The starting design was a 65-residue minibinder against a thioesterase from Desulfobacteraceae. Every structure and outcome described here was predicted by computation, and none was measured.

Target sequence: MRCKLNEKSEILIKIRNYHADNHNHVNNARYLEFFEEGSWDFLEKNPHVREMFELLIKKGIIHVVVNINCNYRNSSVVGDVLRLETELARSSARSYTWSKKVYKNDTDKPVVDAEITCVFVDSASGDVVPISEEIKAAWPELAEKMIKLNKNSHL

Starting design: HRRRYRARFTATRRRYDGGTNYTFTFDPTRTDDNDGSSDDFFLLLRFARLFFALARAFLRAARRS

Predicted starting complex, target first:
């Protein structure tokens, strides 16, 4: 398997009065909560990613957020319907980054965008773990197939 | 390899014509040269679990528009 294609998540969030402050605007901290909802929806739509994360957790490898970079461009108010788009923007040997984009659903007006970067940590040692090695260890069925194709066959 | 991990939370705010940027960083691998221990690992996990809570608290404190 040479390529994993991830489906972008889109969810709709109806803004309620408990999201807003006394001035009817959504509190900026609420968007971080929306981002978490978007990440769960992404994992539901991308079970190969969810299963990989679940296998890592079973081996005691947790994911840790190490950076949040957000841009608040326009406010939203009670009654707005927001569209949150979530995708896996990039990954490296040690990290992966979520892309979060929030629009007013009816006008496509940008509200907030963010990048959220995570690393994997071995809970037993406390060390940051390279994704490539832990992915192979956490997904032995896939790794065994790739090893057989690459080492014992001429492909 | 045993290494001392020092959690560091930083938050910055930058206003510009197109909006306001907030950058929050949790650095669990700080380059401080203190020797690590397994006790520091539990502190690191605790801080990392609170990272979104710390970012939310900072945003609430800065909510004056």
């Amino acid at each position: 398997m040479r390529c994993k294609l991830n489906e972008k998540s889109e969810i709709l969030i109806k803004i309620r009065n408990y999201h807003a402050d006394n001035h009817n605007h959504v509190n900026n901290a609420r968007y971080l909560e929306f981002f978490e909802e978007g990440s769960w929806d992404f994992l539901e739509k991308n079970p190969h990613v969810r299963e990989m994360f679940e296998l890592l957790i079973k081996k005691g490898i947790i994911h840790v957020v190490v950076n949040i970079n957000c841009n608040y461009r326009n406010s939203s108010v009670v009654g707005d319907v927001l569209r949150l788009e979530t995708e896996l923007a990039r990954s490296s040997a040690r990290s992966y980054t979520w892309s979060k984009k929030v629009y007013k659903n009816d006008t496509d007006k940008p509200v907030v965008d963010a990048e959220i970067t995570c690393v994997f940590v071995d809970s037993a040692s406390g060390d940051v773990v390279p994704i490539s090695e832990e992915i192979k260890a956490a997904w032995p069925e896939l790794a065994e197939k790739m090893i057989k194709l690459n080492k014992n066959s001429h492909l | 390899h045993r290494r001392r991990y020092r959690a560091r939370f930083t938050a910055t705010r930058r206003r510009y014509d197109g909006g306001t940027n907030y950058t929050f960083t949790f650095d669990p691998t700080r380059t401080d040269d203190n020797d690590g221990s397994s006790d520091d690992f539990f502190l690191l996990l605790r801080f990392a679990r609170l990272f979104f809570a710390l970012a939310r608290a900072f945003l609430r404190a800065a909510r004056r528009s």

The binder's second strand paired with a target strand through backbone hydrogen bonds to Val66, Ile68, Cys70 and Tyr72. Alongside it, the binder's helix laid mostly hydrophobic side chains across the target's sheet, from Ile62 to Ile68, and reached the helical residues Asn28, Ala29, Leu32, Glu33 and Glu36.

## Step 1: Leu59Val

Following Leu59Val, the binder was predicted to bind more weakly. From the binder's helix, leucine had touched the target's Asn28, Ala29, Leu32 and Tyr72. Valine kept only the first two, probably because it was too short to span the site. The salt bridge from the binder's Arg60 to the target's Glu33 also disappeared, and the starting design remained the running best.

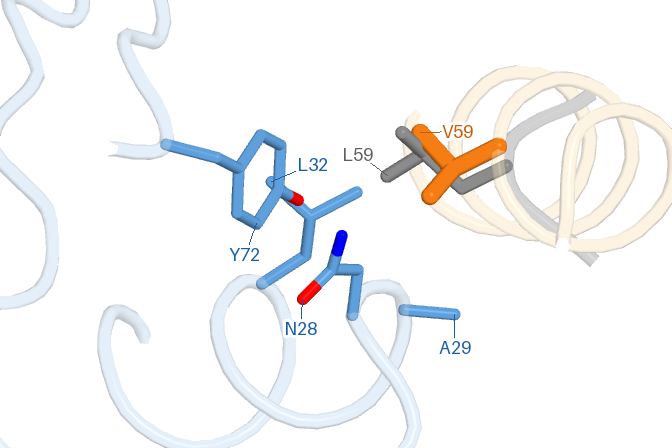
Leu59Val beside Asn28, Ala29, Leu32 and Tyr72, with the old side chain gray, the new one orange and the target's residues blue. The close-ups each come from a single predicted structure, whose polar contacts are dashed; the text goes by what most predictions agree on, which may be fewer bonds.

## Step 2: Thr20Trp and Phe52Arg

With Thr20Trp and Phe52Arg, predicted binding weakened. Thr20 had paired its backbone with the target's Tyr72, while Phe52 had rested against Glu36, Val65 and Ile68. The variant could not be placed reliably, so its contacts were unknown. A charge among hydrophobic residues may have been costly, but the tryptophan could also have been responsible. Neither was kept.

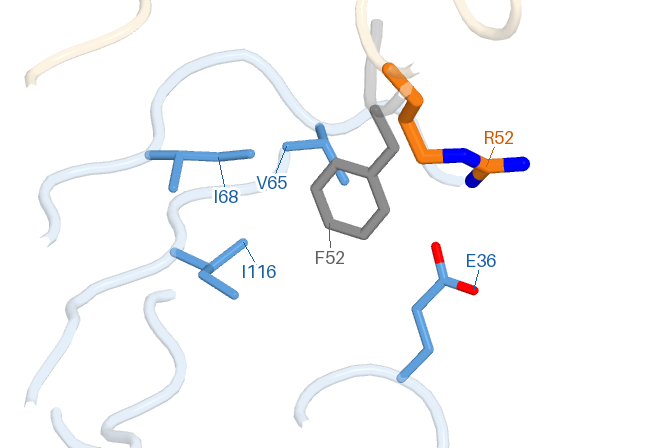
Phe52Arg near the target's Glu36, Val65, Ile68 and Ile116.

## Step 3: Phe26Arg

With Phe26Arg, the binder appeared to bind about as tightly in the model. Arginine preserved this strand position's backbone bond to the target's Val66 but lost the ring's contacts with Val64 and Val66. The binder shifted, gaining some hydrophobic contacts and losing others, which may have evened out. Phenylalanine stayed.

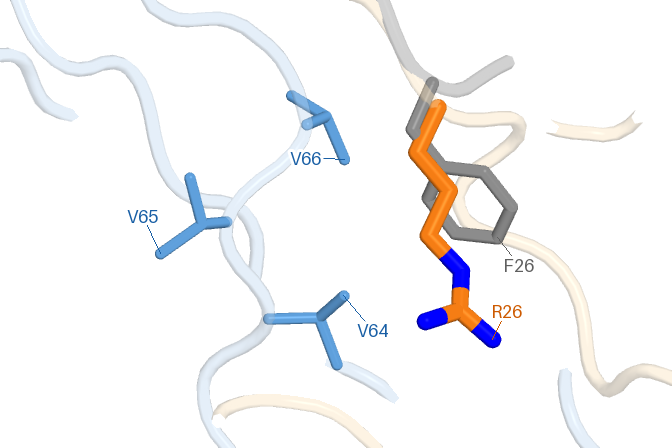
Phe26Arg beside the target's Val64, Val65 and Val66.

## Step 4: Tyr5Trp and Gly18Asp

Following Tyr5Trp and Gly18Asp, the binder was expected to bind about as strongly as before. Tryptophan lost the first strand's hydrogen bond to the backbone of the target's Gly126, while the loop aspartate turned a faint contact with Arg73 into a salt bridge. Gain and loss may have cancelled, and neither substitution was retained.

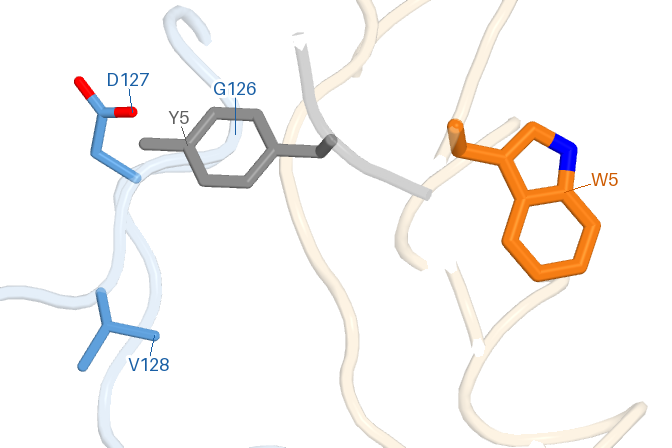
Tyr5Trp near the target's Gly126, Asp127 and Val128.

## Step 5: Ala48Asn

With Ala48Asn, predicted binding improved. This helix alanine had simply touched the target's Val64. Asparagine lay against Val65 and hydrogen-bonded to the backbone of His63 and Val65. Even a hydrophobic strand can expose polar backbone groups, and satisfying them probably explained the gain. The binder's Phe52 also reached the target's Leu32. This design became the running best.

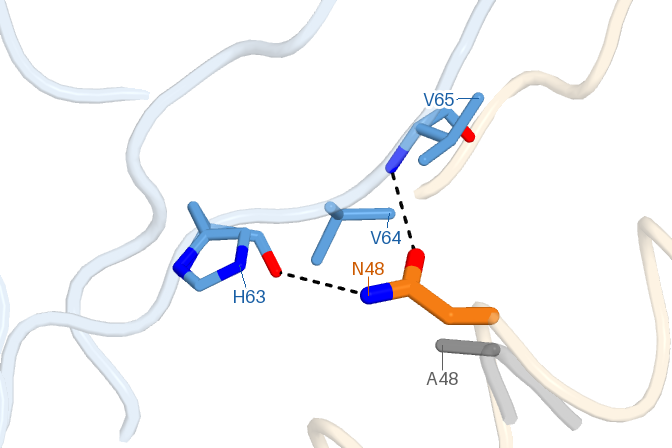
Ala48Asn beside the target's His63, Val64 and Val65, with the old binder laid onto the new pose.

## Step 6: Leu43Ile and Leu44Phe

With Leu43Ile and Leu44Phe, the binder appeared to hold the target about as tightly in the prediction. Helix position 43 made no lasting contact in either form. At 44, the ring extended leucine's contact with the target's Ile62 to Val121 and Ser123. The contacts did not explain why this brought no gain, and both leucines stayed.

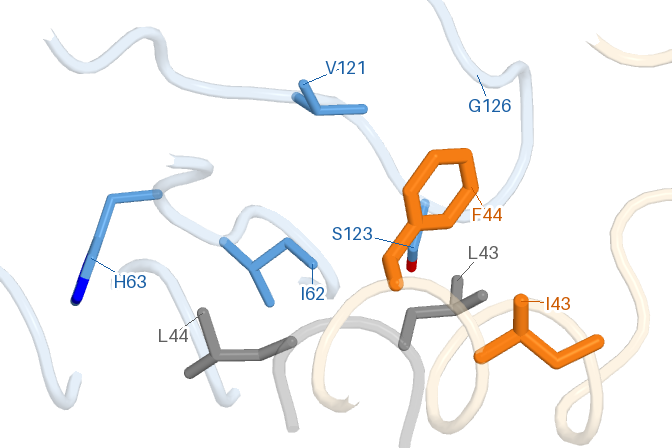
Leu44Phe and Leu43Ile near the target's Ile62, His63, Val121, Ser123 and Gly126.

## Step 7: Phe26Leu and Leu59Val

Following Phe26Leu and Leu59Val, the binder was computed to bind more weakly than the running best. Leu26 kept the backbone bond to the target's Val66 and added a side-chain contact there. Val59 again fell short of Leu32 and Tyr72. Since valine alone had been unfavorable in step 1, it was the likelier cause. Both were discarded.

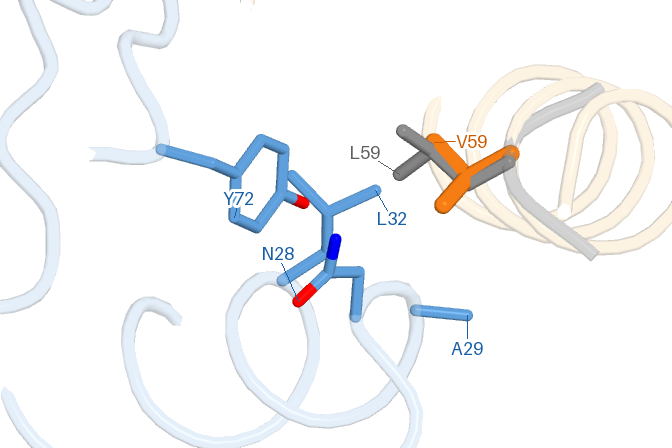
Leu59Val beside the target's Asn28, Ala29, Leu32 and Tyr72.

## Step 8: Asp40Glu and Asn48Ala

With Asp40Glu and Asn48Ala, modelled binding weakened. The loop's Asp40 had only grazed the target's Ser123, and glutamate found no stable partner. Restoring alanine at 48 exchanged the hydrogen bonds to His63 and Val65 for the old contact with Val64. This mirrored step 5, suggesting that the lost bonds mattered most. The running best was unchanged.

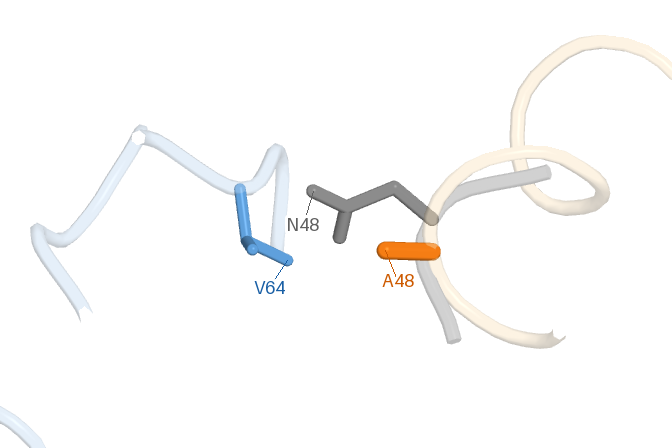
Asn48Ala beside the target's Val64, with the old binder laid onto the new pose.

## Step 9: Thr23Asn and Pro28Phe

With Thr23Asn and Pro28Phe, the binder appeared to bind more tightly in the model. Both sat on the pairing strand. Threonine had hardly met the target, whereas asparagine hydrogen-bonded to its Asn67 and Asn69. Proline had touched Val66, whereas phenylalanine covered Val64 and Val121. The binder's Phe41 also gained contacts with the target's Gly60 and Ile62. Amide met amide and ring met hydrophobic surface, though their contributions could not be separated. Both joined Asn48 in the running best.

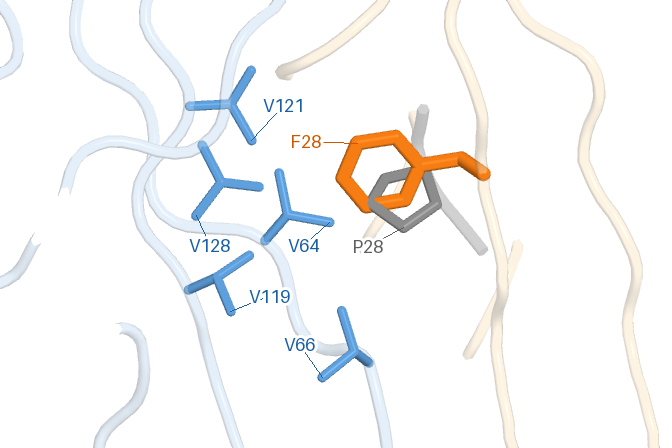
Pro28Phe near the target's Val64, Val66, Val119, Val121 and Val128.

## Step 10: Phe52Leu

Following Phe52Leu, the binder was predicted to bind more weakly. The ring had bridged the target's helix and sheet, touching Leu32, Val65 and Ile68, but leucine reached only Val65. The binder's Asn48 also lost its bond to the target's His63. The site seemed to need the ring's size as well as its hydrophobicity, and Phe52 stayed.

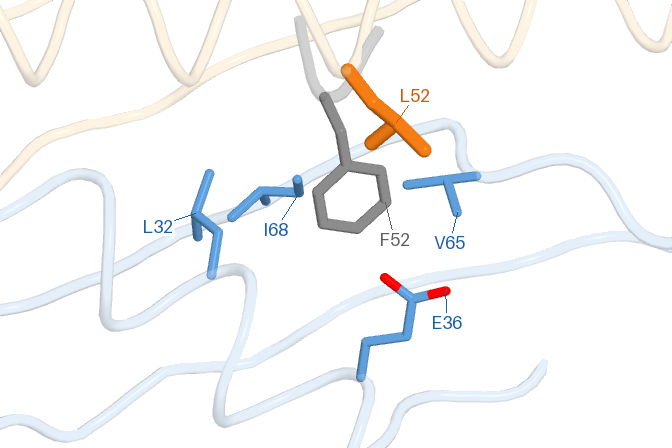
Phe52Leu among the target's Leu32, Glu36, Val65 and Ile68.

## Step 11: Asp40Pro and Leu59Phe

With Asp40Pro and Leu59Phe, computed binding weakened. Proline brushed the target's Ser123 as aspartate had, and phenylalanine met the same residues as leucine. The binder's Arg56 lost touch with the target's Leu32, but the contacts offered little other explanation. Either a stiffer loop or a bulkier residue at 59 could have been responsible, and neither was kept.

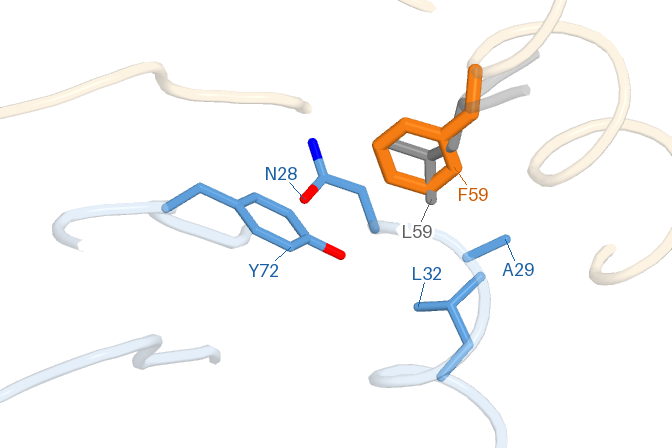
Leu59Phe beside the target's Asn28, Ala29, Leu32 and Tyr72.

## Step 12: Arg60Tyr

With Arg60Tyr, the binder appeared to bind about as tightly in the prediction. Near the end of the binder's helix, arginine had leaned on the target's Ala29, and tyrosine touched Asn27 instead. One peripheral contact seemed about as useful as the other, so arginine remained.

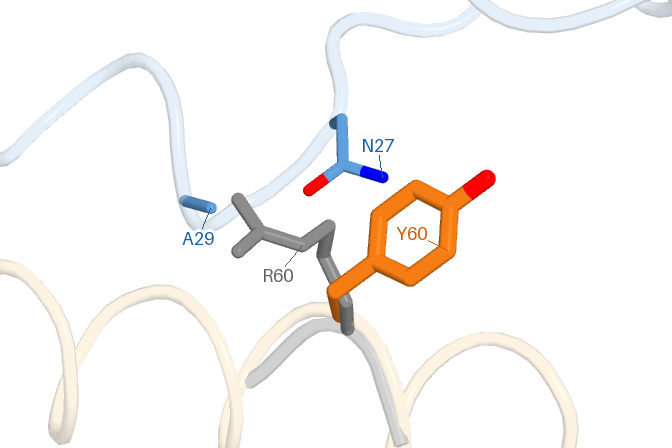
Arg60Tyr near the target's Asn27 and Ala29.

## Step 13: Ala55Met

Following Ala55Met, the binder was expected to bind far more weakly. This helix alanine had scarcely touched the target's Leu32, and methionine pressed against both Leu32 and Ile68. Farther along the helix, however, Phe41 lost the target's Ile57 and Gly60, and Asn48 lost its bond to His63. The longer side chain may have wedged the helix out of position. Alanine was retained.

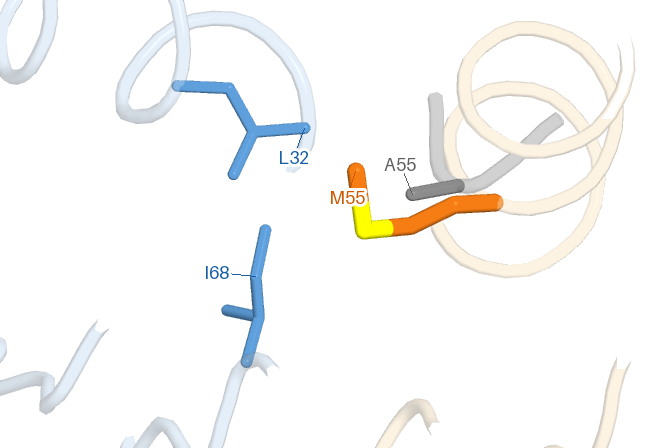
Ala55Met against the target's Leu32 and Ile68.

## Step 14: Phe47Leu and Arg63Asp

With Phe47Leu and Arg63Asp, predicted binding held roughly steady. Leucine gave up the ring's contact with the target's Val64. At the helix tip, aspartate replaced a salt bridge to the target's Asp21 with a like-charge approach, but hydrogen-bonded to Asn27 and the backbone of Asn28. Those bonds may have offset the losses. Neither substitution was carried forward.

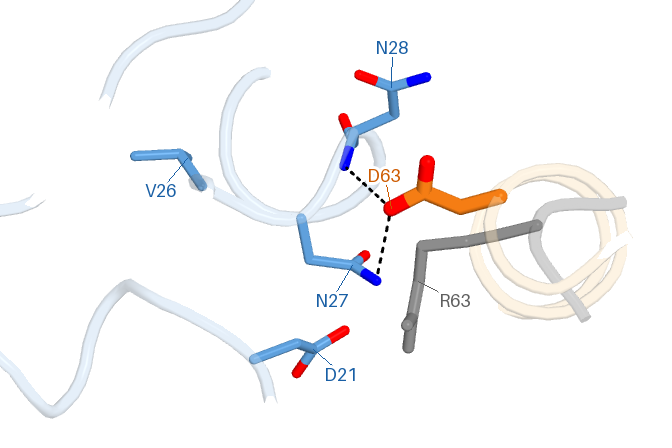
Arg63Asp near the target's Asp21, Val26, Asn27 and Asn28.

## Step 15: Phe28Tyr and Phe51Tyr

With Phe28Tyr and Phe51Tyr, the binder appeared to bind much less tightly in the model. Phe28 had covered the target's Val64 and Val121, but tyrosine only skimmed Val64. In the helix, Phe51 had lain along Val65 through Ile68, and tyrosine kept just Val65. The added hydroxyls may have lacked room or polar partners, though the cost could not be assigned to either one. Both phenylalanines stayed.

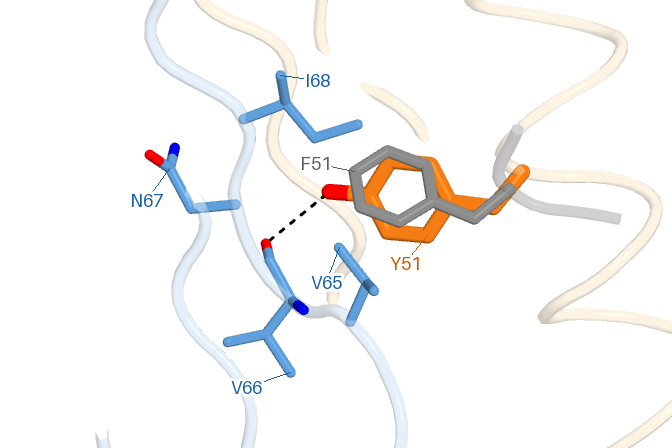
Phe51Tyr beside the target's Val65, Val66, Asn67 and Ile68.

## Step 16: Tyr5Ala and Arg56Glu

Following Tyr5Ala and Arg56Glu, the binder was predicted to bind more weakly. Tyr5 had by then only faint contact with the target, and alanine had none that lasted. Arg56 had stretched from the helix across the target's Ala29, Leu32 and Glu33. Glutamate kept only Ala29 and brought a negative charge close to Glu33, making repulsion a plausible cause, although it was not tested alone. Both were dropped.

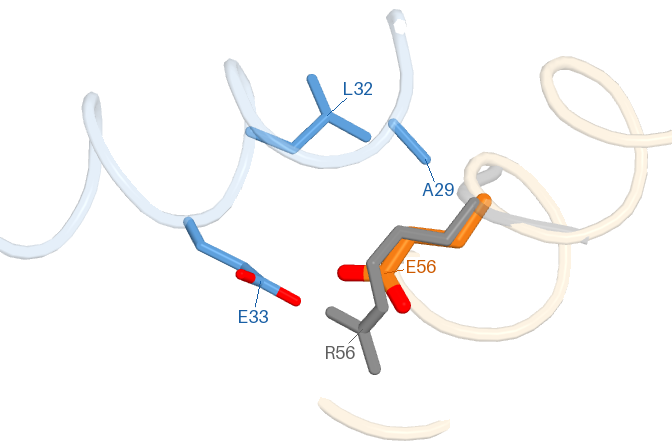
Arg56Glu near the target's Ala29, Leu32 and Glu33.

## The final design and what the target favored

The best design overall came from step 9 and carried Thr23Asn, Pro28Phe and Ala48Asn. It was predicted to bind far better than the starting design, with a confidently modelled interface.

Final design: HRRRYRARFTATRRRYDGGTNYNFTFDFTRTDDNDGSSDDFFLLLRFNRLFFALARAFLRAARRS

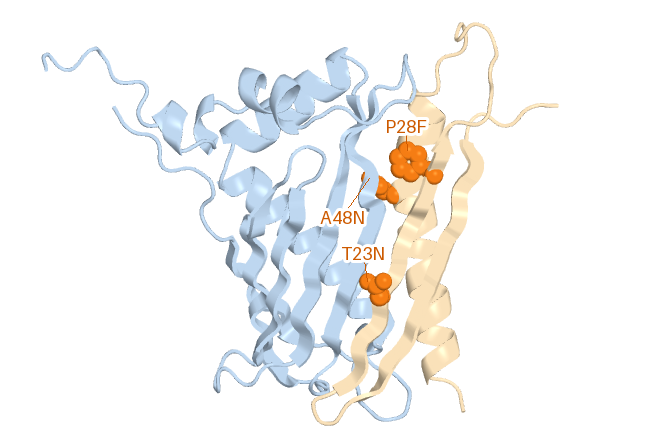
The final complex, with the target pale blue, the binder pale orange and the side chains that differ from the start as orange spheres.

The predictions favored a binder strand paired with the target's Val66 through Tyr72, with asparagines at binder positions 21 and 23 meeting the target's Asn67, Asn69 and Asn71. In the helix, they favored asparagine at 48 to bond with the backbone of the target's His63 and Val65.

Around these polar contacts, the preferred side chains were hydrophobic and closely fitted: phenylalanine at binder positions 28, 51 and 52, leucine at 59 and a small alanine at 55. Arginine at 56 suited the target's acidic Glu33, while positions 44 and 60 seemed more tolerant. The predictions argued against extra bulk at 55, smaller side chains at 52 or 59, tyrosines at 28 and 51 together, and probably a negative charge at 56.